Mutating a nanobody against a Rhizobium formyl transferase domain

The surface this nanobody covers combines beta strand, neighbouring loops and a little helix, with both hydrophobic and charged side chains on show. It belongs to a formyl transferase N-terminal domain-containing protein from Rhizobium sp. Root149. All structures here are modelled, and every verdict on binding is a prediction drawn from them, not a measurement.

The target sequence: MPDHIREQARYCIGYHPSLLPLHPGKIAVAEAIAAGDRVTGGTVYHLTDAMDGGPIAFQDWCFIGKGETPADLWRRALGPMGLELLLKTVDHLAAYGFIPAEEQERV

The starting nanobody: DVQLQESGGGLVQAGGSLRLSCAASGSTSRILRMGWWRQAPGKEREFVARIWINGSIRLADSVKGRFTISIDSAENTLALQMNRLKPEDTAVYYCFAQKGTAYWGQGTQVTVSS

Folding the sequences together gives this model.
């Protein structure tokens, strides 16, 4: 019994403000707007050597407002969403002892 | 929470067709995407197809041109039309839905005889 408590998975997680695998990379918010996407979202994922390509833990989505700038979209939705998803990730780890990991499909 | 129930599996001859259905119930609003994965005996589960809330569709290369994915939003039912079936399509097919994390159905067996 005590040995099981000492063996904990080590997790490296991040938040990316897109619906991965869509719009990987540093300009994801601007890319979604420029592409004319009507929906976007955020992804908590496992960090790997592949940029923004690790398994997905949690995602959520929102509509992009008409004429909305990247800064406004971040402040209104994608920033708060990131905090909420990271908290959900910590809560899941505490409740179940692991973080979900779903492989991204190839784009 | 989302509950998923598959149906439509069975035995079919090579070259035949099957249509799988997946009924979603529970908290089904704002589901981001739905889709299908499959697992053959002794193999890892593999992606088959998915459809996003905005209608974007992706199919695995191995099923392109043979399978079609669709959703009936009025009935919250996902479908997979499988044509020109091959023995290598034999697997348990699982429905999934992403809302926050992923939810999975129980699976339905598809068996393609030669």
């Amino acid at each position: 019994m005590p040995d099981h408590i000492r063996e904990q998975a080590r997790y490296c997680i991040g938040y990316h403000p897109s619906l991965l695998p869509l719009h990987p990379g540093k300009i994801a918010v601007a890319e979604a707007i420029a592409a004319g996407d009507r929906v976007t979202g955020g992804t908590v994922y496992h960090l790997t050597d592949a940029m923004d390509g690790g398994p997905i833990a949690f995602q959520d989505w929102c509509f992009i407002g008409k004429g909305e700038t990247p800064a406004d979209l971040w402040r209104r939705a994608l920033g708060p969403m990131g905090l909420e998803l990271l908290l959900k990730t910590v809560d899941h780890l505490a409740a179940y002892g692991f973080i979900p990991a779903e492989e991204q499909e190839r784009v | 929470d989302v509950q998923l129930q598959e149906s439509g599996g069975g035995l079919v001859q090579a070259g035949g067709s099957l249509r799988l259905s997946c009924a979603a119930s529970g908290s089904t609003s704002r589901i981001l995407r739905m889709g299908w994965w499959r697992q053959a005996p002794g193999k890892e589960r593999e992606f088959v197809a998915r459809i996003w809330i905005n209608g974007s569709i992706r199919l695995a290369d191995s099923v392109k041109g043979r399978f079609t994915i669709s959703i009936d939003s009025a009935e919250n039912t996902l479908a997979l039309q499988m044509n020109r079936l091959k023995p290598e399509d034999t697997a348990v097919y699982y429905c999934f839905a992403q809302k926050g994390t992923a939810y999975w159905g129980q699976g339905t067996q598809v068996t393609v005889s030669s």

Numbering runs sequentially along each chain, not by an antibody scheme. At the start, the binder's Leu32 in CDR1 rests against the target's Gln59 and Trp61, and its Trp52 in CDR2 against the target's Leu19. Each mutant is built on the running best, initially the starting nanobody, and compared with it.

1. Changing glycine 100 to tyrosine and threonine 101 to tyrosine, both in CDR3, is predicted neither to help nor to hurt binding. Neither original residue holds a steady contact. In a shifted pose, Tyr100 makes a backbone hydrogen bond with the target's Gln59 and lies against its Asp60 and Lys88, while Tyr101 meets its Phe58 and Pro100. The added contacts bring no evident gain, and the mutations are dropped.

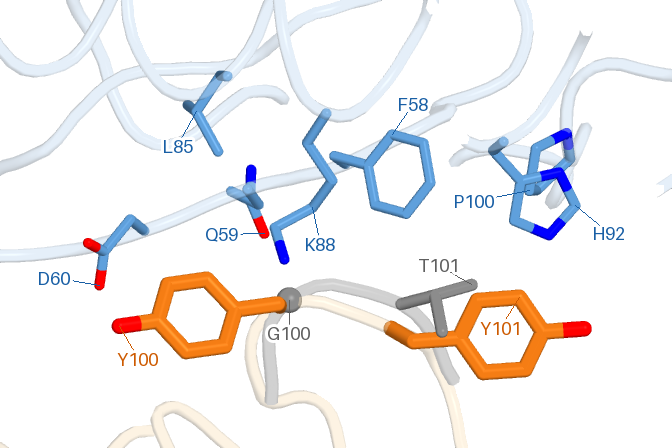
Glycine 100 and threonine 101 to tyrosine near the target's Phe58, Gln59 and Lys88, with old side chains gray, new ones orange and target residues blue. These views use one predicted model apiece and draw its polar contacts as dashes; the discussion ignores those that don't recur across predictions.

2. Arginine 33 to methionine in CDR1, with glutamine 98 to tyrosine in CDR3, likely makes a far looser binder. Arg33 originally grazes the target's Ile56, Gln59 and Glu102, and Gln98 grazes the same glutamine. The mutant has no reliable pose, so losing a positive charge near a glutamate is only a possible explanation.

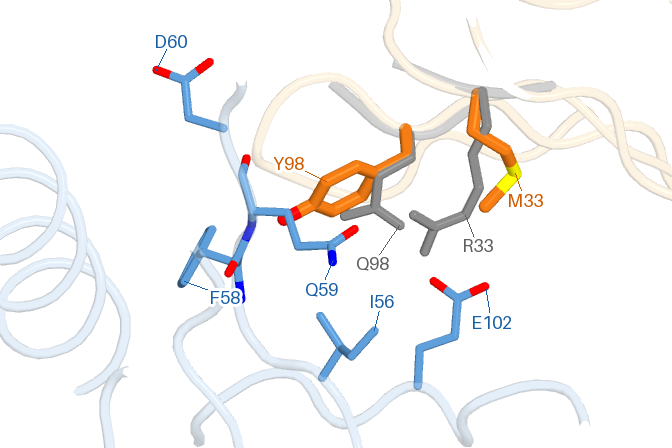
Arginine 33 to methionine and glutamine 98 to tyrosine, overlaid on the earlier pose beside the target's Ile56, Gln59 and Glu102.

3. With arginine 58 to valine in CDR2 and glycine 100 to serine, the modelled interaction is weakened. The pose moves, and position 58 trades a slight contact with the target's Glu105 for one with its Val107. Ser100 gains the backbone bond to the target's Gln59, and framework Trp37 reaches the target's Gln104 and Glu105. These gains leave the decline unexplained.

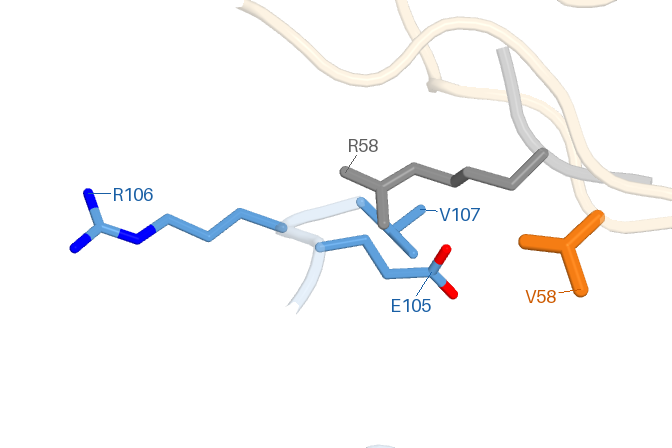
Arginine 58 to valine beside the target's Glu105, Arg106 and Val107.

4. Changing arginine 50 to tyrosine and asparagine 54 to tyrosine, both in CDR2, is predicted to hurt binding badly. Neither original side chain touches the target consistently, and the mutant cannot be placed with confidence. The rings may be awkward to accommodate, but no lost contact accounts for the result.

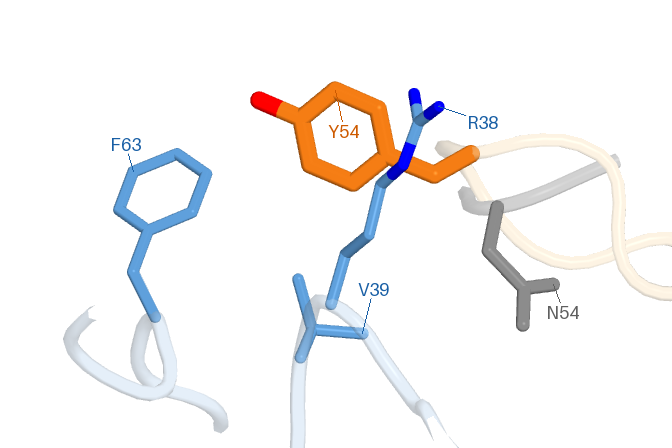
Asparagine 54 to tyrosine near the target's Arg38, Val39 and Phe63.

5. Leucine 32 to isoleucine with arginine 58 to leucine likely gives a much looser binder. Leu32 supplies the packing on the target's Gln59 and Trp61, whereas Arg58 only brushes its Glu105. No dependable pose emerges. Isoleucine branches closer to the backbone and might spoil that fit, though either mutation could be responsible.

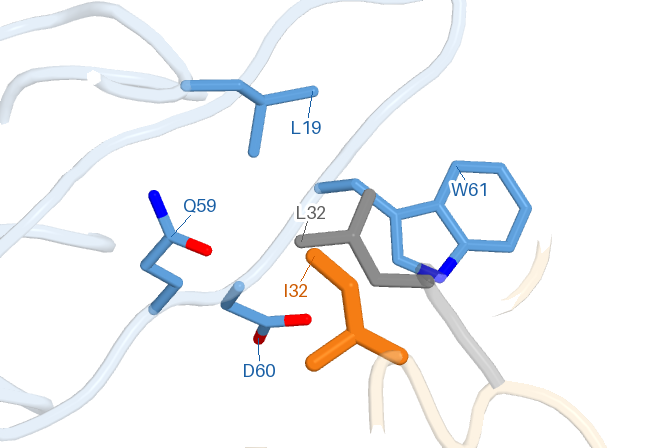
Leucine 32 to isoleucine beside the target's Leu19, Gln59 and Trp61.

6. In the mutant with leucine 32 to tyrosine and arginine 50 to lysine, the predicted interaction is greatly weakened. Again the model finds no convincing pose. Since Arg50 has no steady contact to lose and lysine keeps its charge, suspicion falls on replacing the leucine that lies against the target's Trp61.

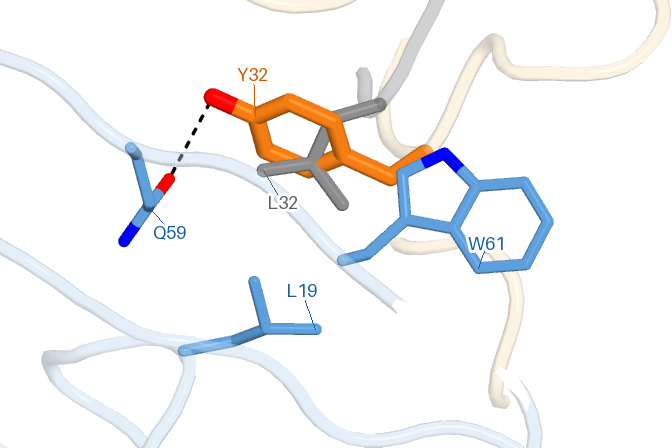
Leucine 32 to tyrosine beside the target's Leu19, Gln59 and Trp61.

7. Changing glycine 100 to proline and threonine 101 to serine is expected to hurt binding severely. Neither position starts with a stable contact, and the mutant's placement is uncertain. Proline restricts the loop and lacks an amide hydrogen, which could prevent the backbone pairing with the target's Gln59 that tyrosine and serine allow at position 100.

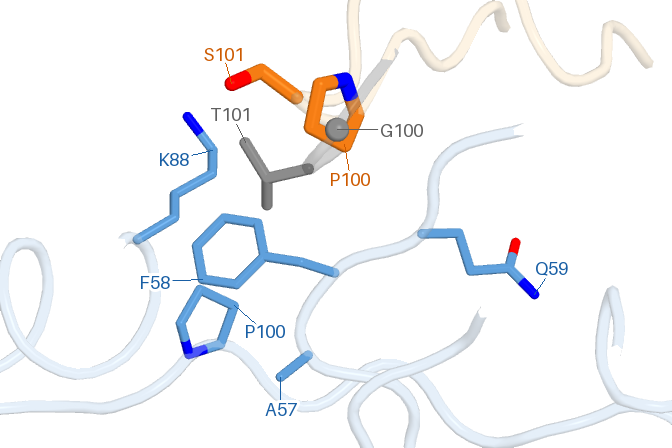
Glycine 100 to proline and threonine 101 to serine near the target's Phe58, Gln59 and Lys88.

8. Arginine 30 to isoleucine with arginine 33 to histidine, both in CDR1, likely loosens binding a great deal. Arg30 skims the target's Trp61 and Arg33 its Glu102, among others, and the mutant yields no trustworthy pose. Removing positive charge may be costly so near the target's acidic Asp60 and Glu102.

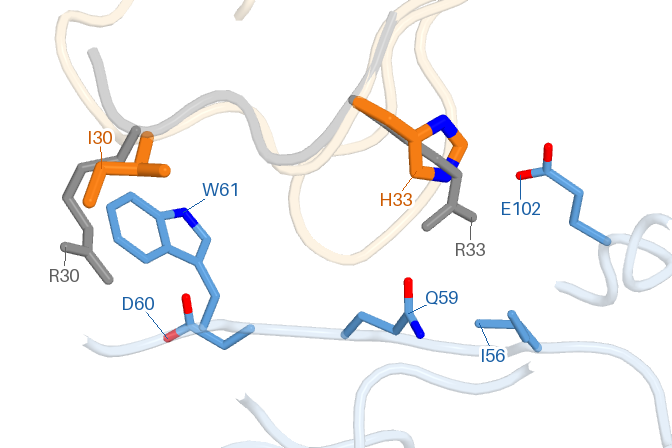
Arginine 30 to isoleucine and arginine 33 to histidine, overlaid on the earlier pose near the target's Asp60, Trp61 and Glu102.

9. With arginine 30 to threonine and arginine 58 to tyrosine, the computed interaction is much weaker. The arginines make only glancing contacts, with the target's Trp61 and Glu105 respectively, and without them no pose is convincing. Both mutants that replace Arg30 fare poorly, hinting that it matters, though neither changes it alone.

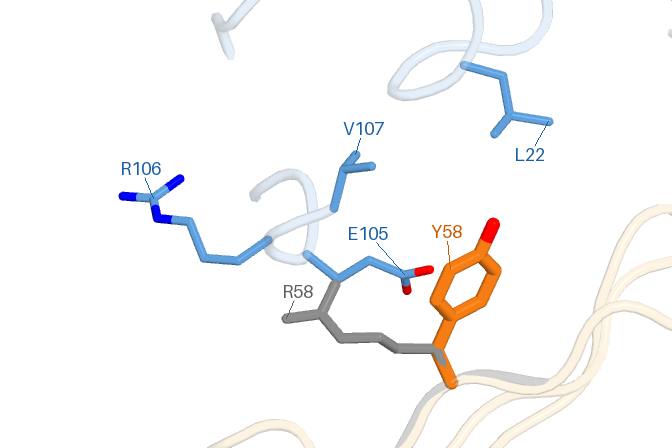
Arginine 58 to tyrosine, overlaid on the earlier pose near the target's Leu22, Glu105 and Val107.

10. Changing isoleucine 31 to methionine in CDR1 and alanine 102 to lysine in CDR3 is predicted to hurt binding. Neither original residue keeps hold of the target, and the mutant has no secure pose, so the contacts offer no explanation. The starting nanobody remains the running best.

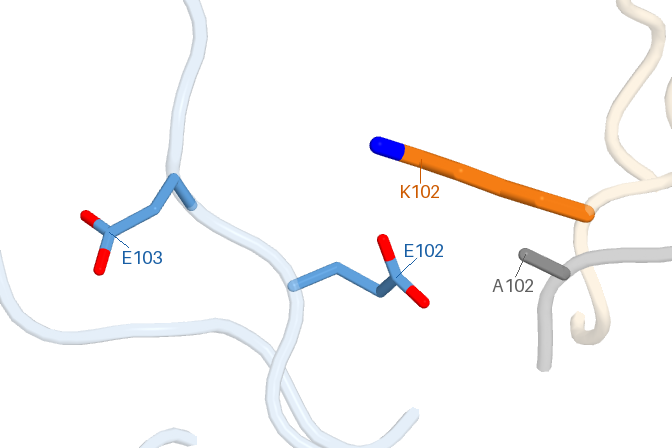
Alanine 102 to lysine near the target's Glu102 and Glu103.

11. Leucine 59 to glutamine in CDR2, with glutamine 98 to histidine, likely makes a tighter binder. Where Gln98 only grazes the target's Gln59, His98 packs against it and hydrogen bonds to the target's Glu102. The binder's new Gln59 lightly touches the target's Val107, where leucine had no steady contact. The pose shifts, laying the binder's Trp37 along the target's Glu103, Gln104 and Glu105, and this broader footprint may explain the gain. Both mutations are carried forward.

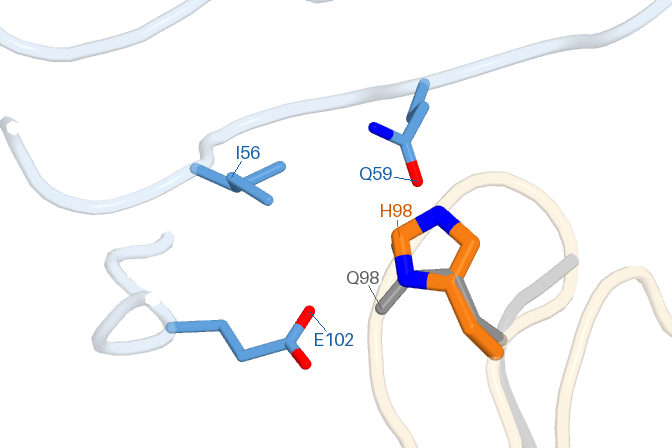
Glutamine 98 to histidine beside the target's Ile56, Gln59 and Glu102.

12. With arginine 50 to threonine and glycine 100 to valine, the modelled interaction is strengthened. In the running best, Arg50 forms a salt bridge with the target's Glu105. Thr50 hydrogen bonds to that glutamate instead, and the binder's Arg33 moves its own bridge there from the target's Glu102, which also loses its bond to His98. Val100 keeps glycine's backbone bond to the target's Gln59 and adds packing on its Phe58 and Lys88, while the binder's Arg30 gains hydrogen bonds to the target's Trp61. Either mutation could drive the improvement, and both are kept.

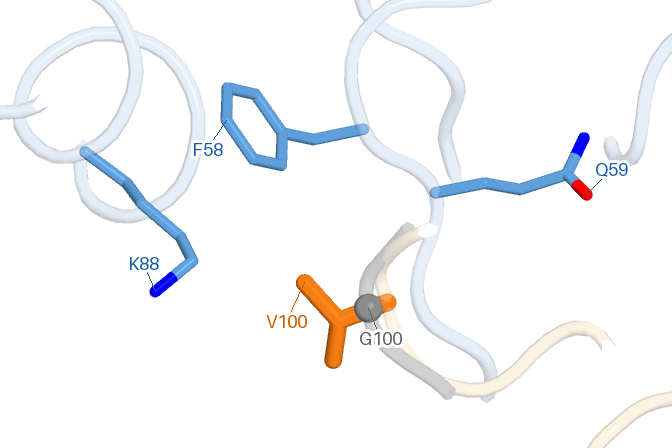
Glycine 100 to valine beside the target's Phe58, Gln59 and Lys88.

13. Changing arginine 33 to lysine and threonine 50 to isoleucine is predicted to hurt binding. Lys33 preserves the arginine's bonds to the target's Gln59 and Glu105. Ile50 still packs against that glutamate but cannot hydrogen bond to it, and the binder's Arg58 loses its salt bridge there too. Depriving a carboxylate of polar partners is a plausible cost.

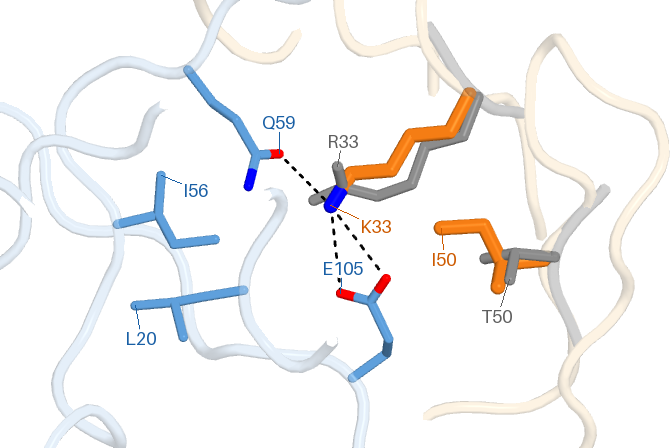
Arginine 33 to lysine and threonine 50 to isoleucine near the target's Gln59 and Glu105.

14. Phenylalanine 96 to tryptophan with alanine 102 to phenylalanine, both in CDR3, likely makes a far looser binder. Position 96 still only brushes the target's Glu105, and Phe102 adds the target's Ile56 to alanine's contact with its Glu102. However, Thr50 stops packing on the target's Glu105 and Arg58 loses its bridge, suggesting that the extra bulk disturbs the fit nearby.

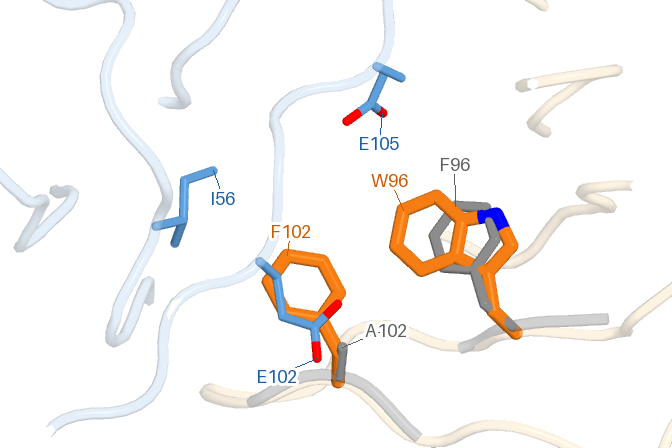
Phenylalanine 96 to tryptophan and alanine 102 to phenylalanine near the target's Ile56, Glu102 and Glu105.

15. With leucine 32 to methionine and valine 100 to histidine, the predicted interaction is sharply weakened. Met32 stays on the target's Gln59 and Trp61 but exchanges its Leu19 for its Asp60, while His100 reproduces valine's contacts. Elsewhere, the binder's Trp37 leaves the target's Gln104 and the Arg58 bridge breaks, though other packing appears. Leucine's shape may matter, since every mutant replacing it does badly.

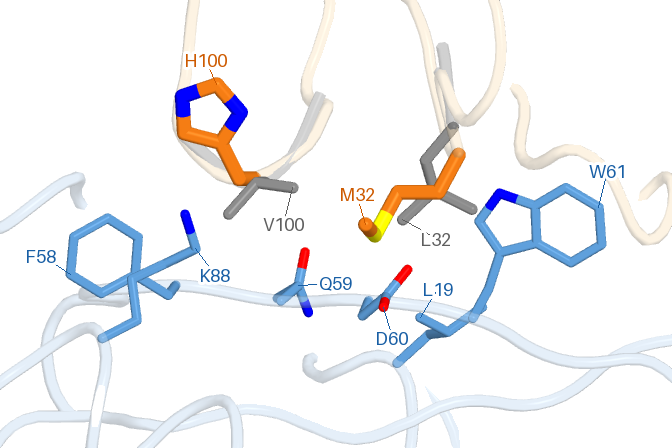
Leucine 32 to methionine and valine 100 to histidine near the target's Leu19, Phe58, Trp61 and Lys88.

16. Changing arginine 58 to proline and phenylalanine 96 to valine leaves predicted binding about the same. Pro58 gives up the packing on the target's Leu22 and the bridge to its Glu105, and Val96 loses a faint contact with that glutamate. The binder's Trp52 now hydrogen bonds to it, perhaps compensating. The Arg58 bridge thus looks dispensable here, but the running best stays.

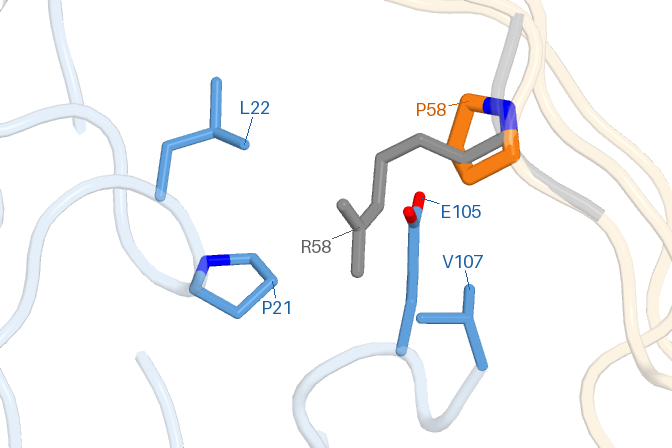
Arginine 58 to proline near the target's Leu22, Glu105 and Val107.

17. Arginine 33 to lysine with histidine 98 to glutamine likely makes a tighter binder. Lys33 retains the bridge to the target's Glu105 but drops the hydrogen bond to its Gln59, which the restored Gln98 only grazes. The binder's Val100 gains packing on the target's Asp60, hardly a full explanation. Lysine is evidently acceptable, which points to Ile50 as the likelier problem in mutant 13. This becomes the running best.

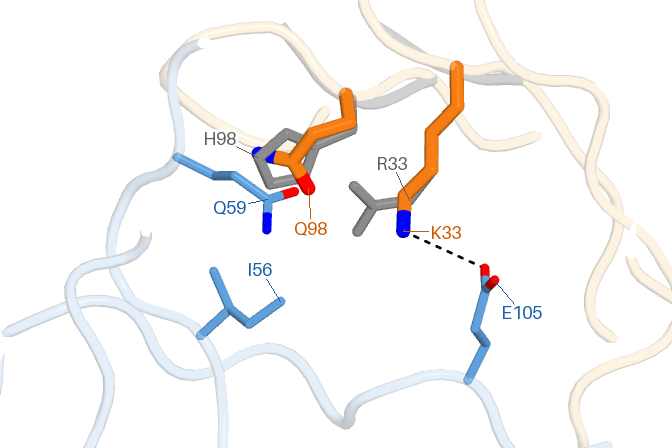
Arginine 33 to lysine and histidine 98 to glutamine near the target's Ile56, Gln59 and Glu105.

18. With lysine 33 to tyrosine and threonine 50 to arginine, the computed interaction is greatly weakened. Both original residues bond to the target's Glu105, and no reliable pose survives their replacement. Arginine could supply the missing charge, but it may be too crowded beside a tyrosine to do so.

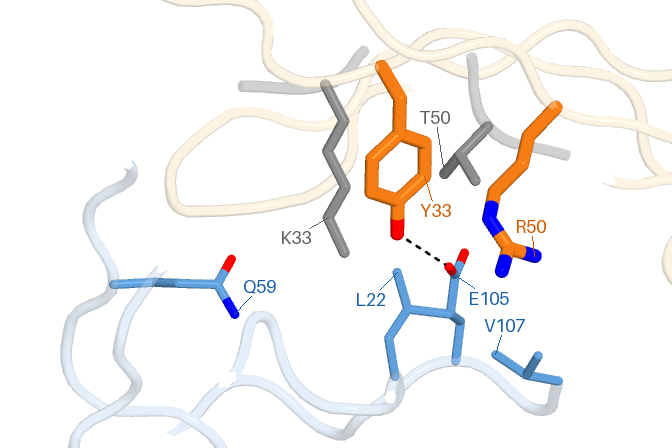
Lysine 33 to tyrosine and threonine 50 to arginine near the target's Gln59 and Glu105.

19. Changing lysine 33 to arginine and tryptophan 52 to histidine is predicted to hurt binding heavily. Trp52 covers the target's Leu19 and Leu22, whereas His52, in a shifted pose, hydrogen bonds to its Glu102. Position 33 leaves the target's Glu105 for its Glu102 and Ala57 backbone, and the binder's Arg30 loses the target's Trp61. Since arginine serves at 33 in earlier designs, losing the large hydrophobic ring is the likelier cause.

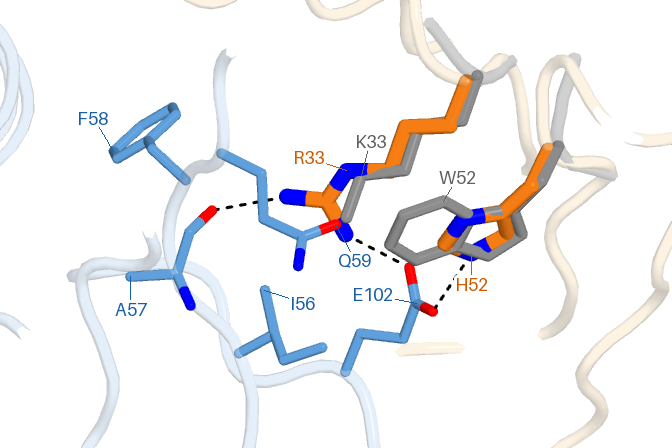
Lysine 33 to arginine and tryptophan 52 to histidine, with the old binder overlaid on the new pose near the target's Ala57, Gln59 and Glu102.

The best design overall is mutant 17, with a confidently modelled interface and predicted binding far better than the start. It carries arginine 33 to lysine, arginine 50 to threonine, leucine 59 to glutamine and glycine 100 to valine.

Its sequence: DVQLQESGGGLVQAGGSLRLSCAASGSTSRILKMGWWRQAPGKEREFVATIWINGSIRQADSVKGRFTISIDSAENTLALQMNRLKPEDTAVYYCFAQKVTAYWGQGTQVTVSS

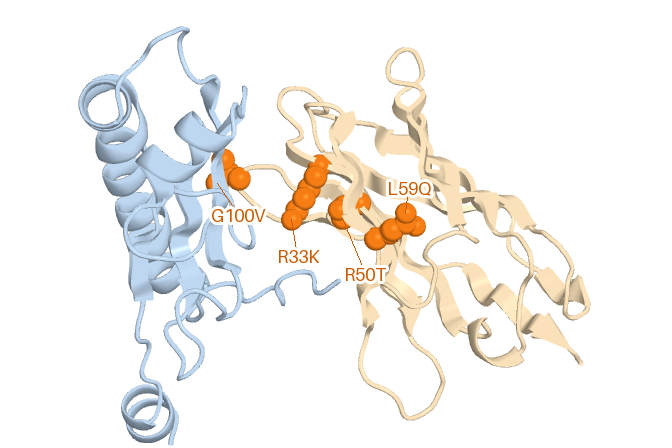
The final complex, with the target pale blue, the binder pale orange and side chains that differ from the start as orange spheres.

Although mutations always come in pairs, the predictions favor a consistent arrangement. Along the target's strand, they favor Leu32 against Gln59 and Trp61, and Arg30 bridging to Asp60 and bonding to Trp61. At binder position 100, they favor a compact hydrophobic side chain such as valine against the target's Phe58 and Lys88, with a backbone free to pair with its Gln59. The target's Leu19 and Leu22 suit a large aromatic, the binder's Trp52.

The target's Glu105 appears to want polar partners: a positive charge at binder position 33, a small hydroxyl at 50, and Arg58 or a substitute hydrogen bond. The binder's framework completes the interface, with Trp37 and Phe47 along the target's terminal loop and Arg45 and Trp104 on its Glu102. The predictions argue against replacing Leu32, Arg30 or Trp52, removing the charge at 33, putting proline at 100, or adding bulk at 96 and 102 together.